The target was a cyclic nucleotide-binding domain-containing protein from Fusobacteriaceae.

Target sequence: MNMIFLNKNDRHYLDGKFYIIKKGKIISRDILENGKILTYENYLTSGEIIGNFFSFLTLKDIYIPDIDIEVEALEDDTVLEEFNFNSNILTDDNFISKIITHLAKKTLIKFFYQLYDTQGYILSILKLYNNDTGFISKKEINYENFNISKSQFYLVLSKLKKEKYILDDSDGIYLNLKKIDTYLSSL

Starting binder sequence: MDEREEFKEKILERAQRKIDEFVKEFEEEFSGGNKNREKARELLEEFKKFMLELIRALIEAAMKQDQ

In silico complex, binder last:
């Protein structure tokens, strides 16, 4: 059994293992084979399990591209404990539901990429990041999380500002959620 | 034996229901996008198959840890 102790801003690669968060908060990042990084939520906290759930599929003769997982602690005294699955955890309906929800969010990103144009894709990701009031902090806007080129991201973002899908603020952007939803529905 | 298979089937049935609930909600997100409706439906069917296989593999791995 292995314990990992992290202070704020410390990063750690999971090395193909699963961990349960005993204390603290982390961001979990999937690192794809092409070096691009995906994040799906603001943070994970005590009681949540982190790891590459896709790794279970390699036992089914299905090729799954390598995905590295890097975690970053958002608080001092963050504690991760190596997690080994057993039948007791399977009786927890919340555990199964949480895994399905987590993987579904990852799938939504892939669907947006396949189903929408570049503008629709970017708008959909922005909706996932907003804080329920339509605001997104400037710190949370990073072109790398959109899995597109910097020039393409910036070009589209500029167009969205001109067309008033988004409005600049000193600390971030405000989304015109009604206009965005109308656009996405037309696609 | 039969008890282990019954346990596994029960968990898979619950997982299937959760997956179906997500698919229903996700289809509502695409209900207004008629151009992509058929493609979205195809992707959702592949999602359901993929998720069920993943949960099955997870259950099998968890049950092996007990042995």

All structures and changes in binding reported here were computed, and none was measured.

## Step 1: Positions 14 and 19

The Arg14→Ala/Ile19→Thr mutant was predicted to bind less avidly than the starting design, which remained the baseline. In the binder's first helix, Arg14 had hydrogen-bonded to the backbone of target Leu90, and Ile19 had rested against target Ile100. The mutant could not be placed reliably on the target, so any explanation was tentative, but it had given up both a hydrogen-bond donor and some hydrophobic surface.

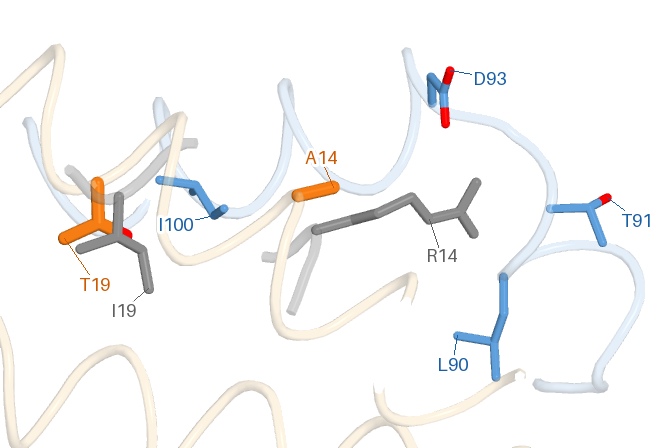
Arg14→Ala/Ile19→Thr near target Leu90, Thr91, Asp93 and Ile100, with old side chains in gray, new ones in orange and target residues in blue. Here and below, any dashes link polar atoms that lie close in one sampled model; the discussion ignores those that don't recur across predictions.

## Step 2: Positions 31, 33 and 57

Ser31→Ala/Gly33→Ser/Ala57→Gly was expected to strengthen binding, and it became the baseline. The binder loop joining the helices had scarcely engaged the target at positions 31 and 33. Now Ala31 made a backbone hydrogen bond to target Tyr116 and met Leu184, while Ser33 bonded to the backbones of target Ser185 and Leu187. Better seating of the loop plausibly outweighed the second helix's diminished contact with target Phe56 at Gly57.

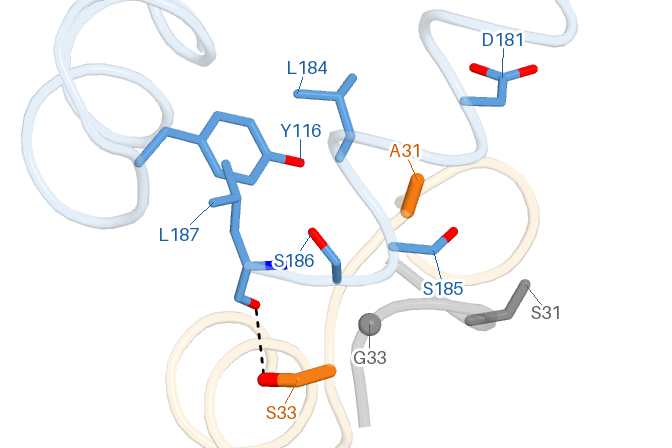
Gly33→Ser and Ser31→Ala beside target Tyr116, Asp181 and Leu184 to Leu187.

## Step 3: Positions 32, 36 and 58

If tested, Gly32→Glu/Asn36→Phe/Leu58→Val would be expected to fall behind the baseline, and it was discarded. In the binder loop, Glu32 only grazed the target, and Phe36 lacked the hydrogen bonds Asn36 had made to the backbones of target Leu115 and Leu187. On the second helix, the shorter Val58 kept target Phe56 and Phe85 but no longer reached Phe53. Either loss could have contributed.

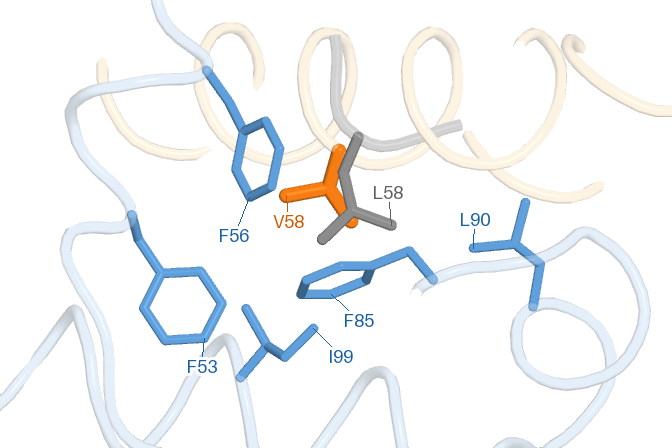
Leu58→Val among target Phe53, Phe56, Phe85, Leu90 and Ile99.

## Step 4: Positions 33, 53 and 62

The computed verdict on Ser33→Asn/Glu53→Lys/Ala62→Gly was reduced binding, leaving the baseline unchanged. Binder Asn33 held target Leu187 but lost the bond to Ser185, while Lys53 lay against target Leu59 as glutamate had. Binder Ala62 had nestled against target Phe85, Asn86 and Leu90, which glycine merely brushed. Removing that methyl group probably loosened the packing and may have destabilized the helix.

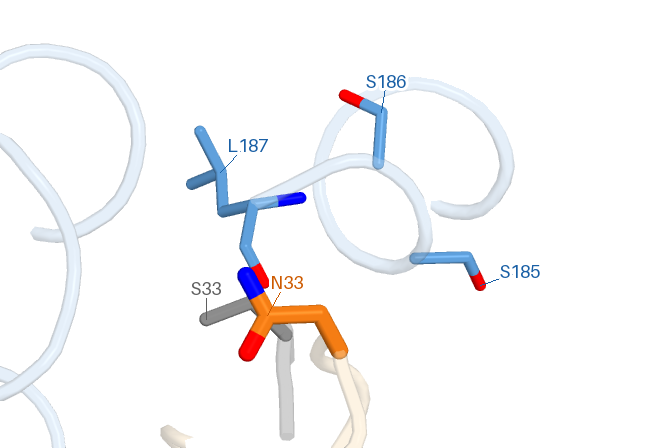
Ser33→Asn beside target Ser185, Ser186 and Leu187.

## Step 5: Positions 36, 47 and 55

The Asn36→Pro/Phe47→Trp/Ile55→Ala mutant was modelled as a weaker binder than the baseline and was set aside. Midway along the binder's second helix, Trp47 retained phenylalanine's contacts with target Ala104 and Thr107 and added a hydrogen bond to the latter. However, Pro36 and Ala55 made no lasting target contact, and binder Ala31 and Ser33 lost hydrogen bonds. Disturbance of the loop may have masked any benefit from tryptophan.

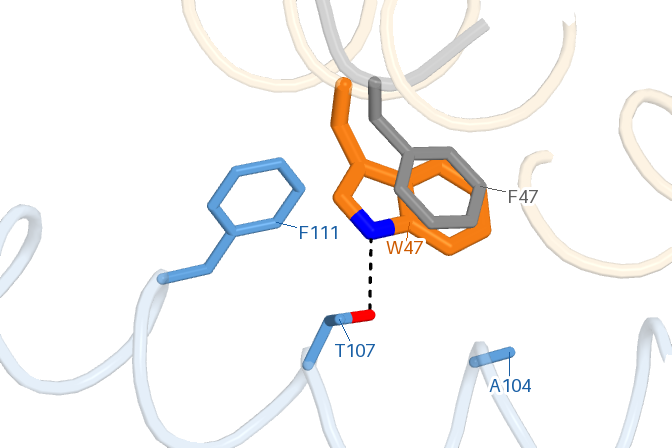
Phe47→Trp near target Ala104, Thr107 and Phe111.

## Step 6: Positions 7 and 54

Phe7→Tyr/Leu54→Gly was predicted to weaken binding and was not retained. Early in the binder's first helix, Tyr7 gained a hydrogen bond to the backbone of target Ser87 but lost contact with Leu90. Binder Leu54 had sat among target Phe53, Phe54, Leu57 and Leu103. Glycine left this hydrophobic patch largely uncovered, which seemed the likelier cause.

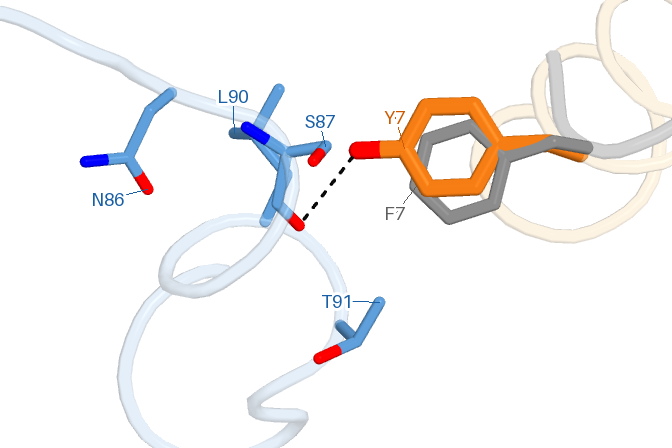
Phe7→Tyr beside target Asn86, Ser87, Leu90 and Thr91.

## Step 7: Positions 47 and 61

In a test, Phe47→Leu/Ala61→Val would be expected to trail the baseline, which was therefore kept. Binder Leu47 reached target Thr107 but no longer Ala104, while Val61 met target Phe56 just as alanine had. Contacts with target Ile100 and Phe53 also lapsed elsewhere. Leucine may have covered the target helix less fully than an aromatic ring.

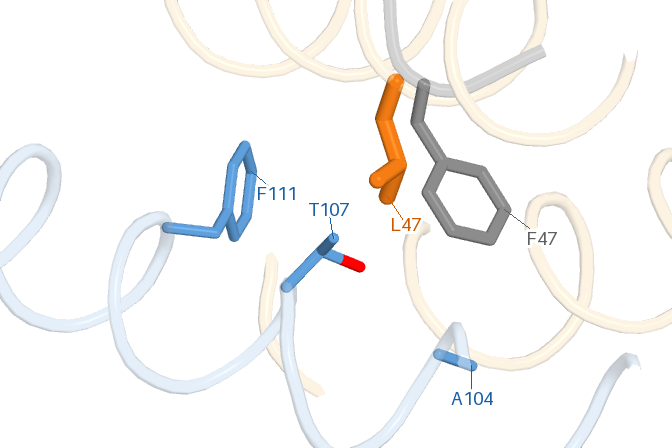
Phe47→Leu near target Ala104, Thr107 and Phe111.

## Step 8: Positions 33 and 59

For Ser33→Ile/Ile59→Phe, the prediction was reduced binding, and neither replacement was kept. Binder Phe59 touched target Leu90, as isoleucine had, without finding new partners. Ile33 lost serine's hydrogen bonds to target Ser185 and Leu187, and neighbouring Ala31 let go of target Tyr116 and Leu184. A branched, nonpolar residue appeared to suit this loop conformation poorly.

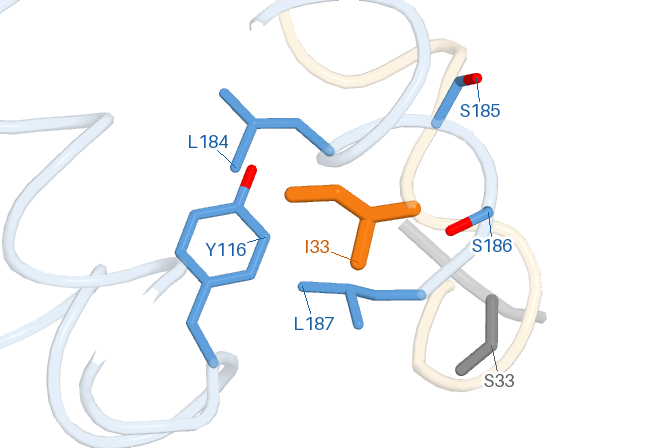
Ser33→Ile near target Tyr116 and Leu184 to Leu187.

## Step 9: Positions 11, 51 and 53

The Ile11→Val/Met51→Ala/Glu53→Asp mutant was predicted to bind more avidly and became the baseline. Binder Glu53 had simply leaned on target Leu59. The shorter Asp53 lay along target Leu57 to Leu59, hydrogen-bonding to Thr58 and to the backbones of Thr58 and Leu59. Binder Val11 preserved contact with target Leu90. Ala51 surrendered most of methionine's contact with target Ile100 and Leu103, although binder Phe47 now reached Leu103. The carboxylate's fit to the target loop was an attractive explanation, but was not tested alone.

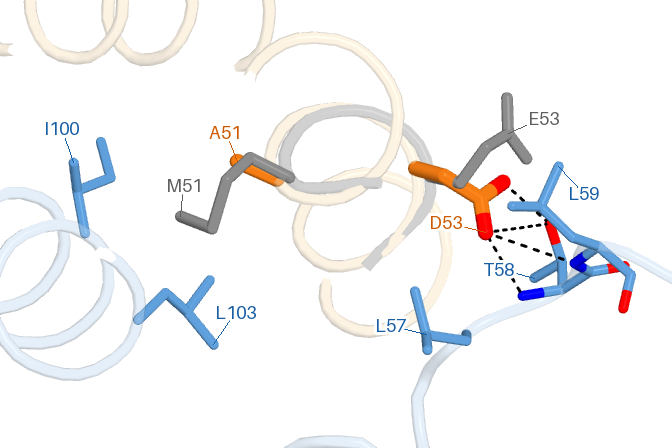
Glu53→Asp and Met51→Ala with target Leu57, Thr58, Leu59, Ile100 and Leu103.

## Step 10: Positions 29, 36 and 58

Glu29→Asn/Asn36→Tyr/Leu58→Phe was expected to weaken binding greatly and was rejected. Binder Asn29 only skimmed target Lys127, and Tyr36 exchanged hydrogen bonds for packing against target Leu115 and Leu187. Phe58 kept leucine's neighbours, target Phe56, Phe85, Leu90 and Phe95, and added Ile89 and Ile99. The ring may have crowded this pocket, although the contacts alone did not account for so large a decline.

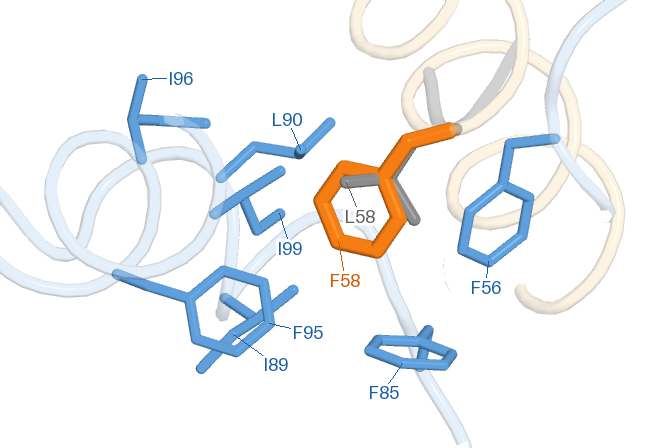
Leu58→Phe among target Phe56, Phe85, Ile89, Leu90, Phe95, Ile96 and Ile99.

## Step 11: Positions 29 and 43

If tested, Glu29→Ser/Leu43→Val would be expected to finish about level with the baseline, which stayed in place. Neither residue at binder position 29 engaged the target consistently. Near the start of the second helix, Val43 kept target Phe111 but lost Leu115, while binder Ala40 gained contact with Phe111. This region seemed to tolerate a smaller side chain.

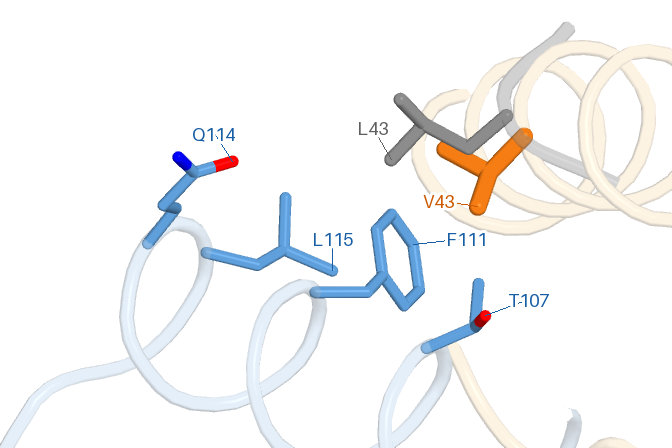
Leu43→Val near target Thr107, Phe111, Gln114 and Leu115.

## Step 12: Positions 55 and 65

The modelled verdict on Ile55→Phe/Gln65→Asn was improved binding, and the pair entered the baseline. Binder Ile55 had reached only target Ile99, whereas phenylalanine spread across Ile96, Ile99 and Ile100, a nonpolar surface well suited to a broad ring. Near the binder's C-terminus, Asn65 turned a glancing contact with target Phe85 into a hydrogen bond to its backbone. Binder Arg14 also bonded to the backbone of target Thr91. Both replacements may have helped.

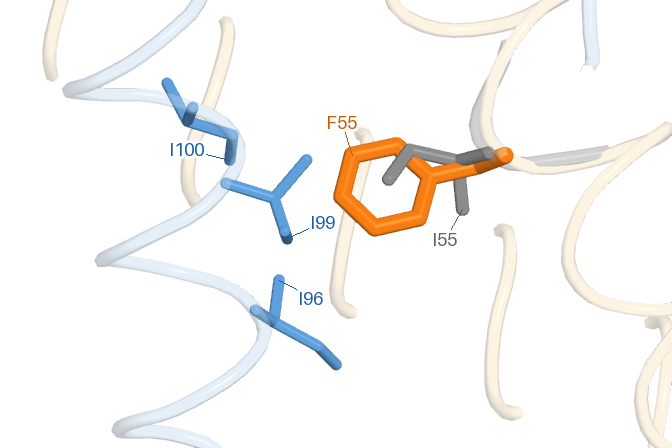
Ile55→Phe against target Ile96, Ile99 and Ile100.

## Step 13: Positions 19, 22 and 66

The Ile19→Leu/Phe22→Leu/Asp66→Glu mutant was computed to bind less avidly and was dropped. Binder Leu19 still met target Ile100, and Glu66 reproduced aspartate's hydrogen bonds to target Ser87. The clearest change was at binder position 22, where leucine touched target Ile100 instead of Ala104 and Leu108. Losing the ring's reach, along with hydrogen bonds from binder Arg14, Ser33 and Asn36, may explain the decline.

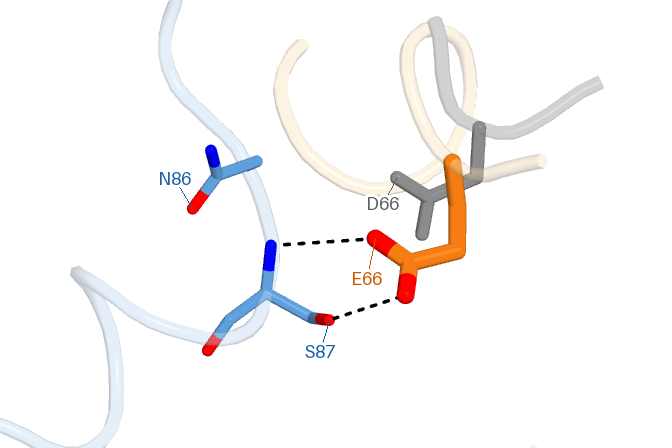
Asp66→Glu beside target Asn86 and Ser87.

## Step 14: Positions 19 and 43

Ile19→Leu/Leu43→Lys was predicted to strengthen binding and became the baseline. Both binder positions kept their partners, target Ile100 and Phe111 respectively, with lysine presumably using its aliphatic stem. Elsewhere, binder Lys18 formed a salt bridge with target Asp93 and Glu29 met target Lys127, while Ala31 and Ser33 lost hydrogen bonds. The local contacts did not explain the gain, but Leu19 now seemed less likely to have caused the preceding decline.

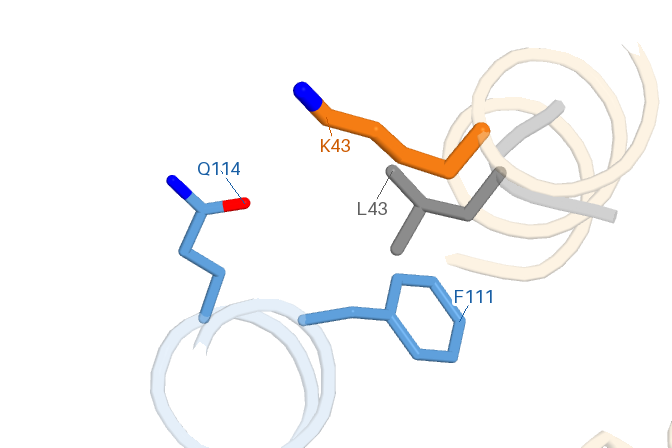
Leu43→Lys beside target Phe111 and Gln114.

## Step 15: Positions 36 and 54

In a test, Asn36→Val/Leu54→Ile would be expected roughly to match the baseline, and it was not adopted. Binder Val36 touched target Leu115 without asparagine's hydrogen bond, and Ile54 kept target Phe54, Leu57 and Leu103 but lost Phe53. Binder Ala31 and Ser33 regained hydrogen bonds as Glu29 lost its salt bridge to target Lys127, so the changes may have cancelled.

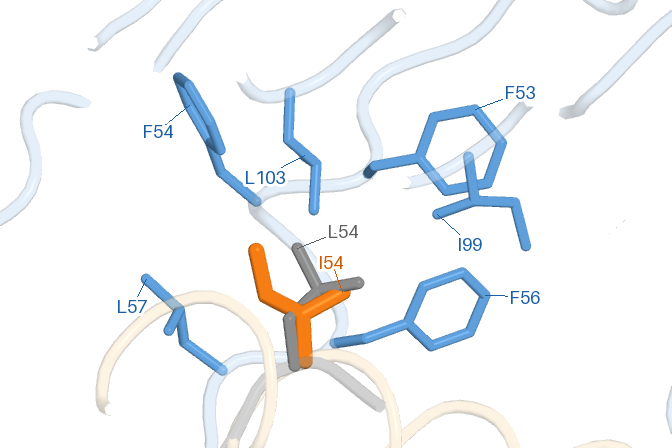
Leu54→Ile among target Phe53, Phe54, Phe56, Leu57, Ile99 and Leu103.

## The resulting design

The best design emerged from step 14 and also carried the replacements of steps 2, 9 and 12. It had a confidently modelled interface and was predicted to bind far better than the starting design.

Final binder sequence: MDEREEFKEKVLERAQRKLDEFVKEFEEEFAGSNKNREKAREKLEEFKKFALDLFRGLIEAAMKNDQ

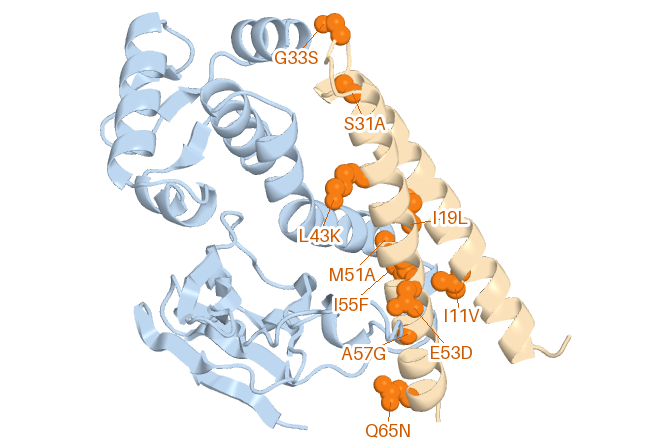
The final complex, with the target in pale blue, the binder in pale orange and side chains that differ from the start as orange spheres.

## What the predictions favored

Because replacements were made together, preferences at single positions remained inferences. The predictions favored a hydrophobic core of binder Phe22 and Phe47 against the target helix bearing Ile100 and Ala104, Phe55 across target Ile96 to Ile100, leucine or isoleucine at 54 beside target Phe54 and Leu103, and Leu58 against target Phe56 and Phe85. Binder Phe7 and Ala62 covered target Leu90, while Phe26 and Phe30 met target Phe112.

At the margins, they favored polar binder residues: Asp53 at target Thr58 and Leu59, Asn65 at the backbone of target Phe85, Asp66 at target Ser87, and Arg14 and Lys18 near target Asp93. In the binder loop, Ala31 and Ser33 were the preferred pair, although their contacts did not persist in the final model.

The predictions argued against binder designs with glycine at 54 or 62, leucine at 22 or 47, valine or phenylalanine at 58, larger residues at 33, or aromatics or proline at 36.